# Side-chain changes in a minibinder for arsenate reductase

The surface this binder covers on arsenate reductase, an enzyme from the Terrabacteria group, runs from a proline-rich N-terminal tail across several strands to a loop and helix rich in charged residues. The binder has 86 residues and meets this surface mainly with helices 1, 2 and 4.

Target sequence: MPEPGRSVQIFGTDRDQATRAAVRFFKERRIAIHQVDLARKPIARGELRRFVERLGARALLDEGSKAYRDGGLAYVRMDDDEIVERLLATPALLRLPLVRFGDDVAAGRDEPTWKGWLARGSV

Starting binder: GIDEEVFFLEHYVEEALRDGEYELAENYLNDLKGARFVQRQARRGFTFAQVAEEARRRLRANPDDKVAQGMLNAAEDMADEERRAQ

Modelled complex:
């Protein structure tokens, strides 16, 4: 059974290359993965909050996504609460993958950050 | 596998309770109850597809059945995992 403090939770979709890269990264390093497929199950508000608290809501928006363009969000002024509601309503706006390692979080493909997390446990 | 899913969900319930995130803990608890049902049925020889269909029957009878939703989520995830392993 995996050790809870040495596992990652990955929110993303199989279609997303960055999500697949995160899965491969942690599998290659033998880190246990709890994978949440957002195409099947939406992220819960409480799960999203863990990311917002560390990164801010704007860091979770994929400004390059079709959903962002189609929604005209470049022309909308939003505070963090408004961004959270939009992310929950339209998961395609999320900057995937969302990756949690204990209390540490990252959004998007961020291998340097993931490496840093694992290096702390090696000393 | 389904055993790992149950293990993770048990941890997440405890973590959410420790953090005072009671709505999140309730969500995980419903998922955990569903995953434990799937685990028991798999041990009895039912396929994950069979358990998913039972979950769907329960949801048709009561769309607000959060445990049945947890059953469906877990069973479909495990069925997908099996397909990828082939």
């Amino acid at each position: 059974m995996p050790e809870p403090g040495r596992s990652v939770q990955i929110f993303g979709t199989d279609r997303d290359q960055a999500t697949r890269a995160a899965v491969r990264f942690f599998k290659e390093r033998r880190i246990a993965i709890h994978q949440v497929d957002l195409a099947r199950k939406p992220i819960a508000r409480g799960e999203l909050r863990r990311f917002v608290e560390r990164l801010g809501a704007r860091a979770l928006l994929d400004e390059g996504s079709k959903a962002y363009r189609d929604g005209g969000l470049a022309y909308v002024r939003m505070d963090d609460d408004e961004i959270v509601e939009r992310l929950l309503a339209t998961p395609a706006l999320l900057r995937l993958p969302l990756v949690r390692f204990g209390d540490d979080v990252a959004a998007g493909r961020d291998e340097p950050t993931w490496k840093g997390w694992l290096a702390r446990g090696s000393v | 596998g389904i055993d790992e899913e149950v293990f993770f969900l048990e941890h997440y319930v405890e973590e959410a309770l420790r953090d005072g995130e009671y709505e999140l803990a309730e969500n995980y608890l419903n998922d955990l109850k569903g995953a434990r049902f799937v685990q028991r049925q798999a041990r009895r020889g039912f396929t994950f597809a069979q358990v998913a269909e039972e979950a769907r029957r329960r949801l048709r009878a009561n769309p607000d059945d959060k445990v049945a939703q947890g059953m469906l989520n877990a069973a479909e995830d495990m069925a997908d995992e099996e397909r990828r392993a082939q």

Every structure and verdict on binding here is a prediction, untested by experiment. Each candidate is made from the template, the best design so far, and compared with it.

1. The first candidate changes F to V at position 7 in binder helix 1, where the phenylalanine rests against the target's M1, P2 and P4. It scores above the starting design and becomes the template. Valine keeps those partners, while binder D3, E4 and F8 gain contacts with target M1, P2 and P4, respectively. The tail seems to settle closer, though that need not be the cause of the gain.

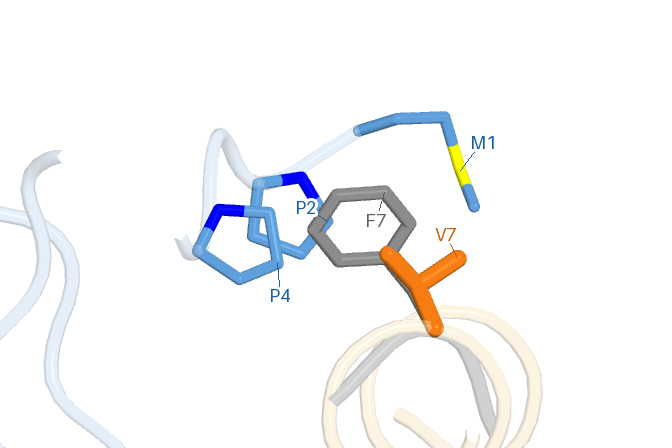
F to V at position 7, with the old side chain in gray, the new one in orange and target M1, P2 and P4 in blue. Each close-up shows one of several predicted models, with close polar atoms joined by dashes; a bond that most other predictions lack is treated as absent in the text.

2. Next is L to K at position 24 in helix 2, where the leucine lies against target G46. This candidate scores far below the template, and no reliable bound arrangement emerges. Glycine leaves the target's backbone exposed, and a leucine probably covers that spot better than a lysine, whose charge is costly to shield from water.

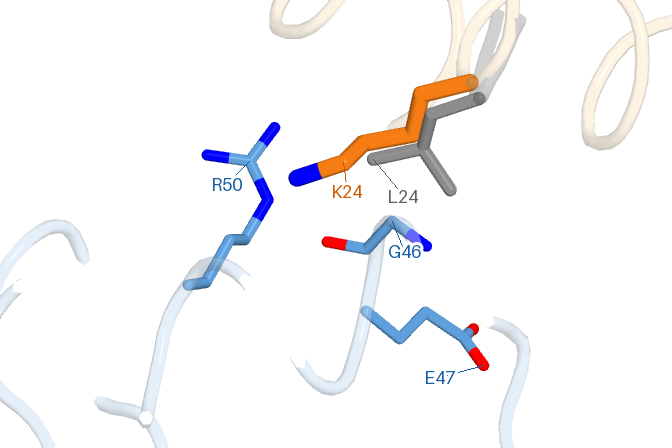
L to K at position 24, overlaid on the template's pose near target G46, E47 and R50.

3. Two changes come together in helix 1: E to N at position 4 and Y to R at position 12. E4 touches target P2, while Y12 sits against target Q9 and H34 and hydrogen-bonds to the histidine. The pair is predicted to impair binding severely, and the binder cannot be placed with confidence. Losing the ring over the strands is a plausible cause, but the two effects cannot be separated.

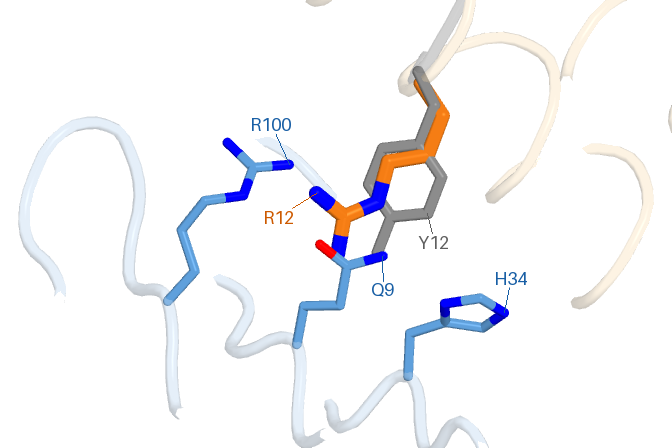
Y to R at position 12, overlaid on the template's pose near target Q9, H34 and R100.

4. D to E at position 19 lengthens a helix 1 side chain that forms a salt bridge with target R50. The result falls far below the template. The bridge survives, with the glutamate near the like charge of target D103. Binder F8 gains target A32, but D3, V7 and F8 lose some contact with the tail. The extra length may shift the helix, although the contacts do not clearly explain so large a drop.

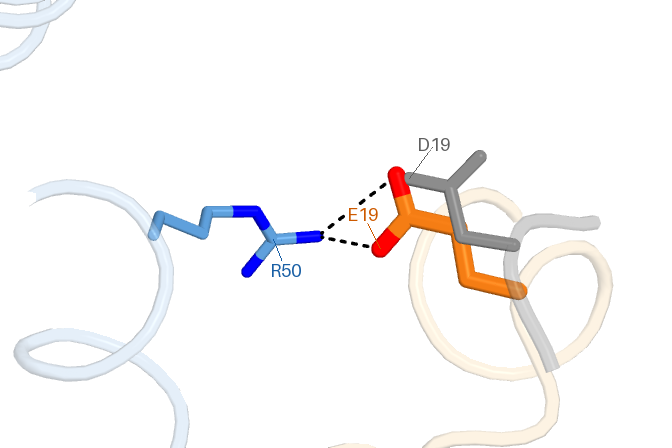
D to E at position 19, beside target R50.

5. In helix 2, N to Y at position 27 replaces a residue that only grazes target A44. The change is predicted to improve binding and joins the template. Tyrosine lies against A44 and hydrogen-bonds to target K41, which binder N73 now touches too. Its reach probably helps, offering a ring to the alanine and a polar group to the lysine.

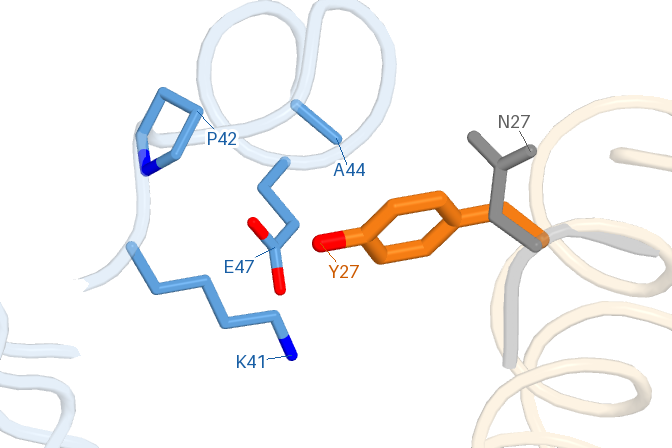
N to Y at position 27, with target K41, P42, A44 and E47.

6. This candidate carries Y to P at position 12, replacing the ring that covers target Q9 and H34 and hydrogen-bonds to the latter. It scores far below the template, with no trustworthy placement on the target. Proline lacks tyrosine's reach and tends to break helices, so both lost contacts and a distorted helix 1 may contribute.

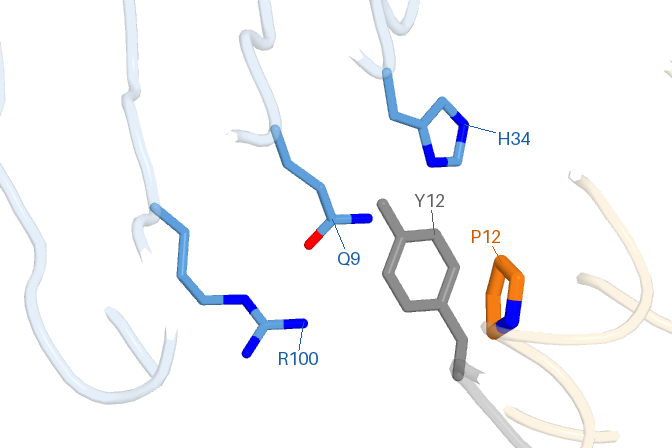
Y to P at position 12, with target Q9, H34 and R100.

7. V to F at position 7 restores the starting residue where valine touches target M1, P2 and P4. The candidate scores level with the template, so valine stays. Phenylalanine contacts M1 and P2 but not P4, and binder E15 gains contact with target R50. Valine's earlier advantage apparently depends on the rest of the design.

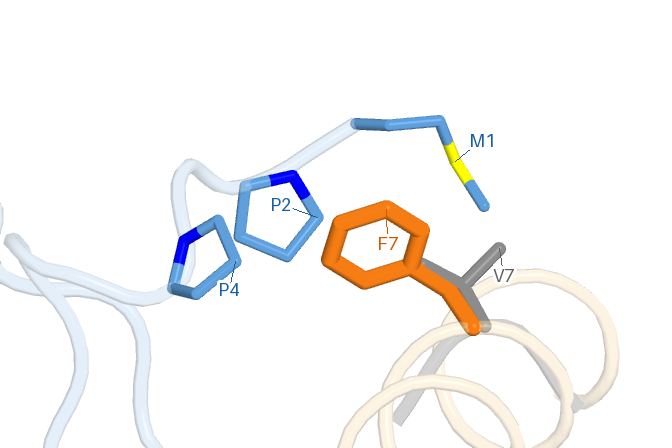
V to F at position 7, beside target M1, P2 and P4.

8. Here F to Y at position 48 in helix 3 accompanies D to L at position 77 in helix 4. F48 has no consistent contact with the target, while D77 forms a salt bridge with target R40. Predicted binding is about the same, and neither change is kept. Y48 also stays off the interface, and L77 merely brushes R40, suggesting that this bridge is dispensable.

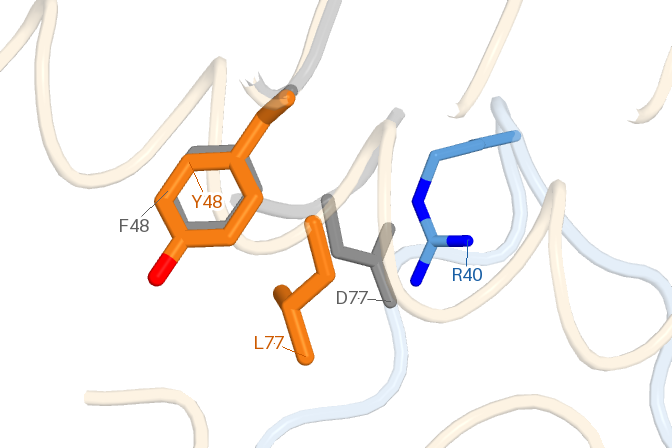
D to L at position 77 and F to Y at position 48, with target R40.

9. E to Q at position 76 removes a charge from a helix 4 residue that, in this template, only skims target R40. The two designs score alike, and the template stands. Glutamine settles against R40 while binder D80 loses its packing there, so one contact may simply substitute for another.

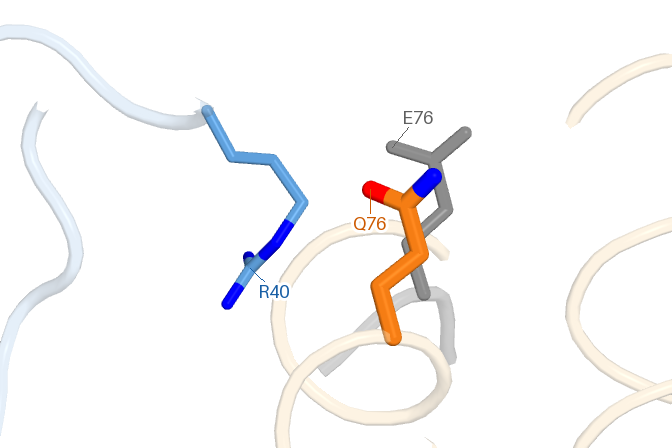
E to Q at position 76, beside target R40.

10. Also in helix 4, N to Y at position 73 enlarges a residue that leans on target K41. This candidate scores above the template and replaces it. Tyrosine has the same partner, and binder D80 loses its packing against target R40. The contacts offer no clear explanation, though a broad ring may cover the lysine's hydrocarbon stem better than asparagine does.

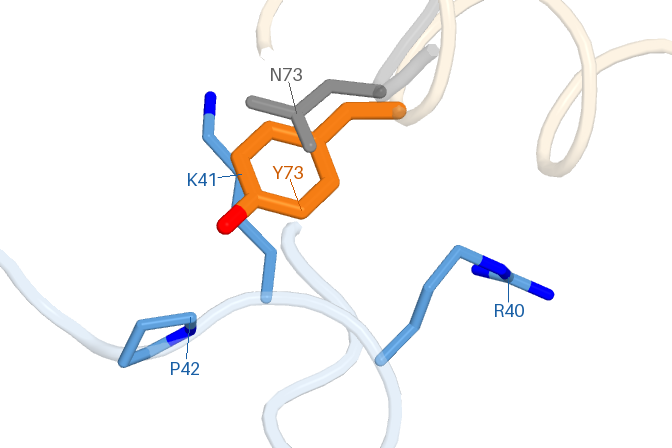
N to Y at position 73, with target R40, K41 and P42.

11. Two charges are reversed: E to R at position 21, in the loop after helix 1, and D to K at position 77. E21 pairs with target R49 but lies near the acidic E53, while D77 by now makes only glancing contact with target R40. Together they are predicted to improve binding, and both enter the template. R21 forms a salt bridge with E53 and rests against target R50 despite their shared charge. K77 hydrogen-bonds to the backbone of target Q35. Binder Y73 adds a hydrogen bond to the backbone of target D37, and binder E5 packs against target H34. Better charge pairing and the backbone bonds could each help, so neither change gets sole credit.

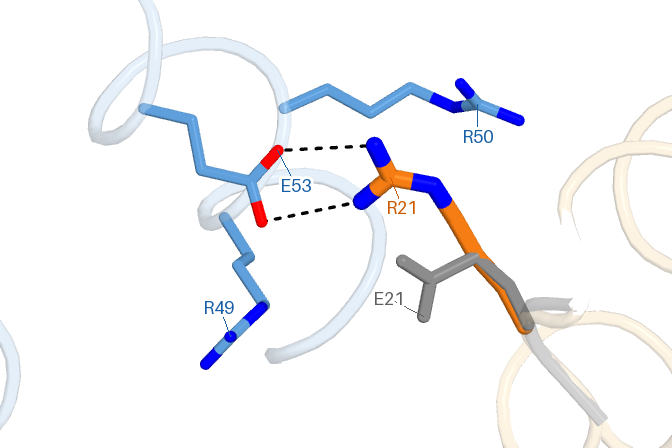
E to R at position 21, with target R49, R50 and E53.

12. D to E at position 80 extends a helix 4 acid that is salt-bridged to target R40. Predicted binding holds steady, and the template keeps D80. The glutamate hardly meets R40, which suggests that this bridge contributes little, as is common for charge pairs exposed to water.

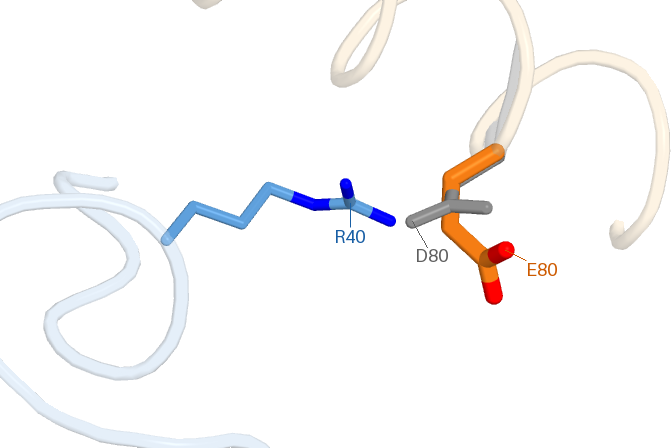
D to E at position 80, beside target R40.

13. With V to W at position 7, a large ring replaces the valine lying against target M1, P2 and P4. The candidate scores on a par with the template and is not carried forward. Tryptophan keeps those partners, but binder D3, E4 and F8 lose the tail contacts gained in candidate 1. Its larger surface may compensate, or those contacts may matter little.

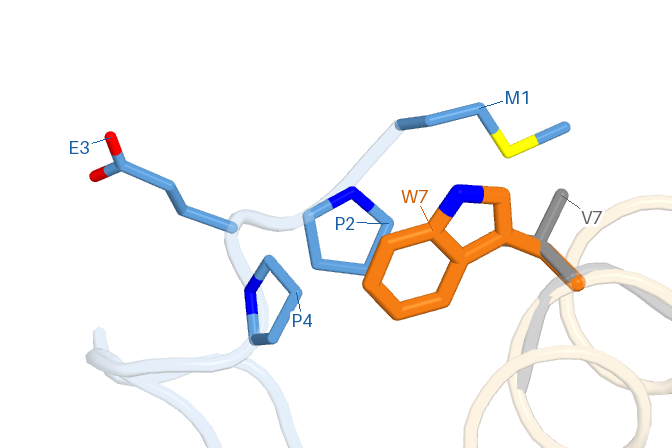
V to W at position 7, with target M1, P2, E3 and P4.

14. This candidate combines V to E at position 7 with K to E at position 77. V7 touches target M1, P2 and P4, and K77 hydrogen-bonds to the backbone of target Q35. It scores far below the template. E7 retains only P2, and binder D3, E4 and E5 lose their packing against the target. E77 bridges to target R40 but sits near the acidic D37. A charge against the nonpolar tail residues, repulsion at D37 or the lost backbone bond could each be responsible.

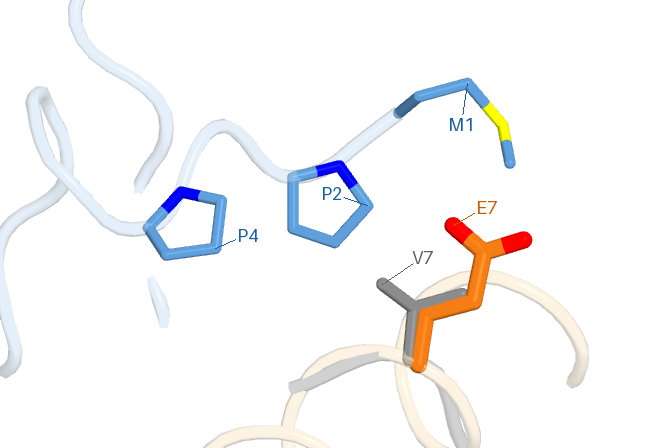
V to E at position 7, beside target M1, P2 and P4.

15. Near the end of helix 4, R to I at position 84 replaces an arginine that forms a salt bridge with target D14. Predicted binding is essentially unchanged, and R84 remains. Isoleucine finds no lasting partner on the target, so this peripheral bridge appears optional.

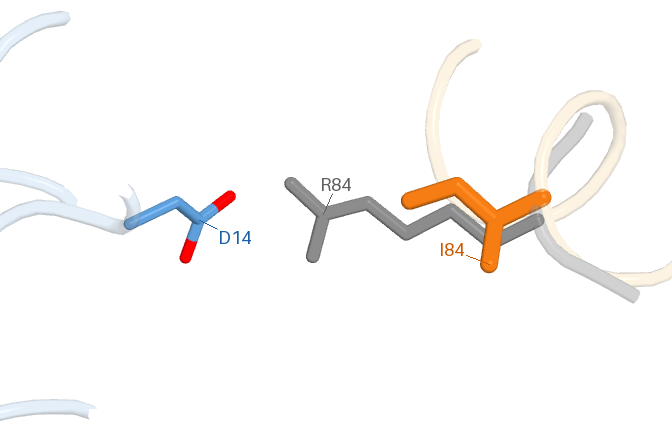
R to I at position 84, with target D14.

16. In helix 1, E to Y at position 15 replaces an acid that bridges to both R50 and R100 of the target. The change is predicted to impair binding greatly. Tyrosine instead touches target G102 and hydrogen-bonds to target D103, while binder D3, E4 and E5 lose their packing. These new contacts probably cannot replace a negative charge held between arginines.

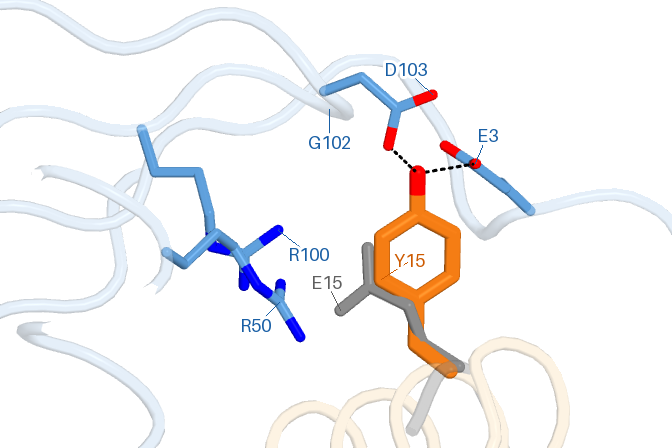
E to Y at position 15, with target E3, R50, R100, G102 and D103.

17. R to E at position 83 reverses a positive charge in helix 4 that sits close to target R40, also positive. The candidate scores about even with the template, which is retained. Glutamate makes no stable contact with the target, and the repulsion it removes is presumably weak.

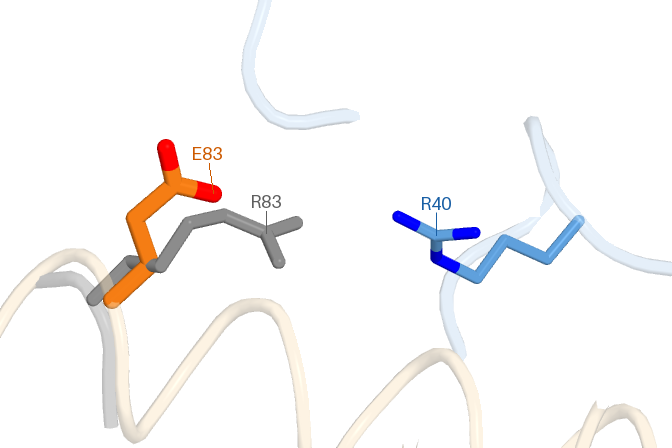
R to E at position 83, with target R40.

The best design overall is candidate 11, which scores far above the start and has a confidently predicted interface. It carries F to V at position 7, E to R at 21, N to Y at 27 and 73, and D to K at 77.

Final binder: GIDEEVVFLEHYVEEALRDGRYELAEYYLNDLKGARFVQRQARRGFTFAQVAEEARRRLRANPDDKVAQGMLYAAEKMADEERRAQ

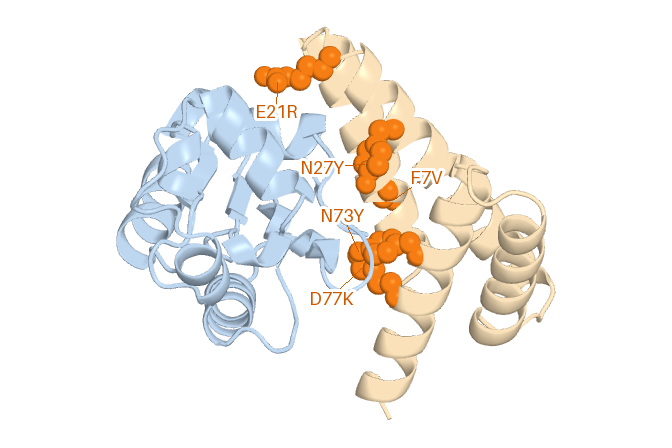
The final complex, with the target in pale blue, the binder in pale orange and side chains that differ from the start as orange spheres.

The predictions favor a binder anchored by helices 1 and 2. Its aromatic F8 and Y12 cover the region around target H34, although F8 is never varied and Y12 is changed alone only to proline. Binder E15 supplies an acid between target R50 and R100, the short D19 also pairs with R50, and the nonpolar L24 covers target G46. Position 7 accepts nonpolar side chains of several sizes against the tail.

Around that center, the predictions favor tyrosines at binder positions 27 and 73, both beside target K41. They also favor R21 and K77 as a pair, facing target E53 and the Q35 backbone. Binder positions 76, 80, 83 and 84 tolerate the changes tried, so charge pairing there with target R40 or D14 seems to offer little. The changes to avoid are lysine at 24, proline at 12, tyrosine at 15 and even the longer acid at 19, along with the combinations of N4 with R12 and E7 with E77.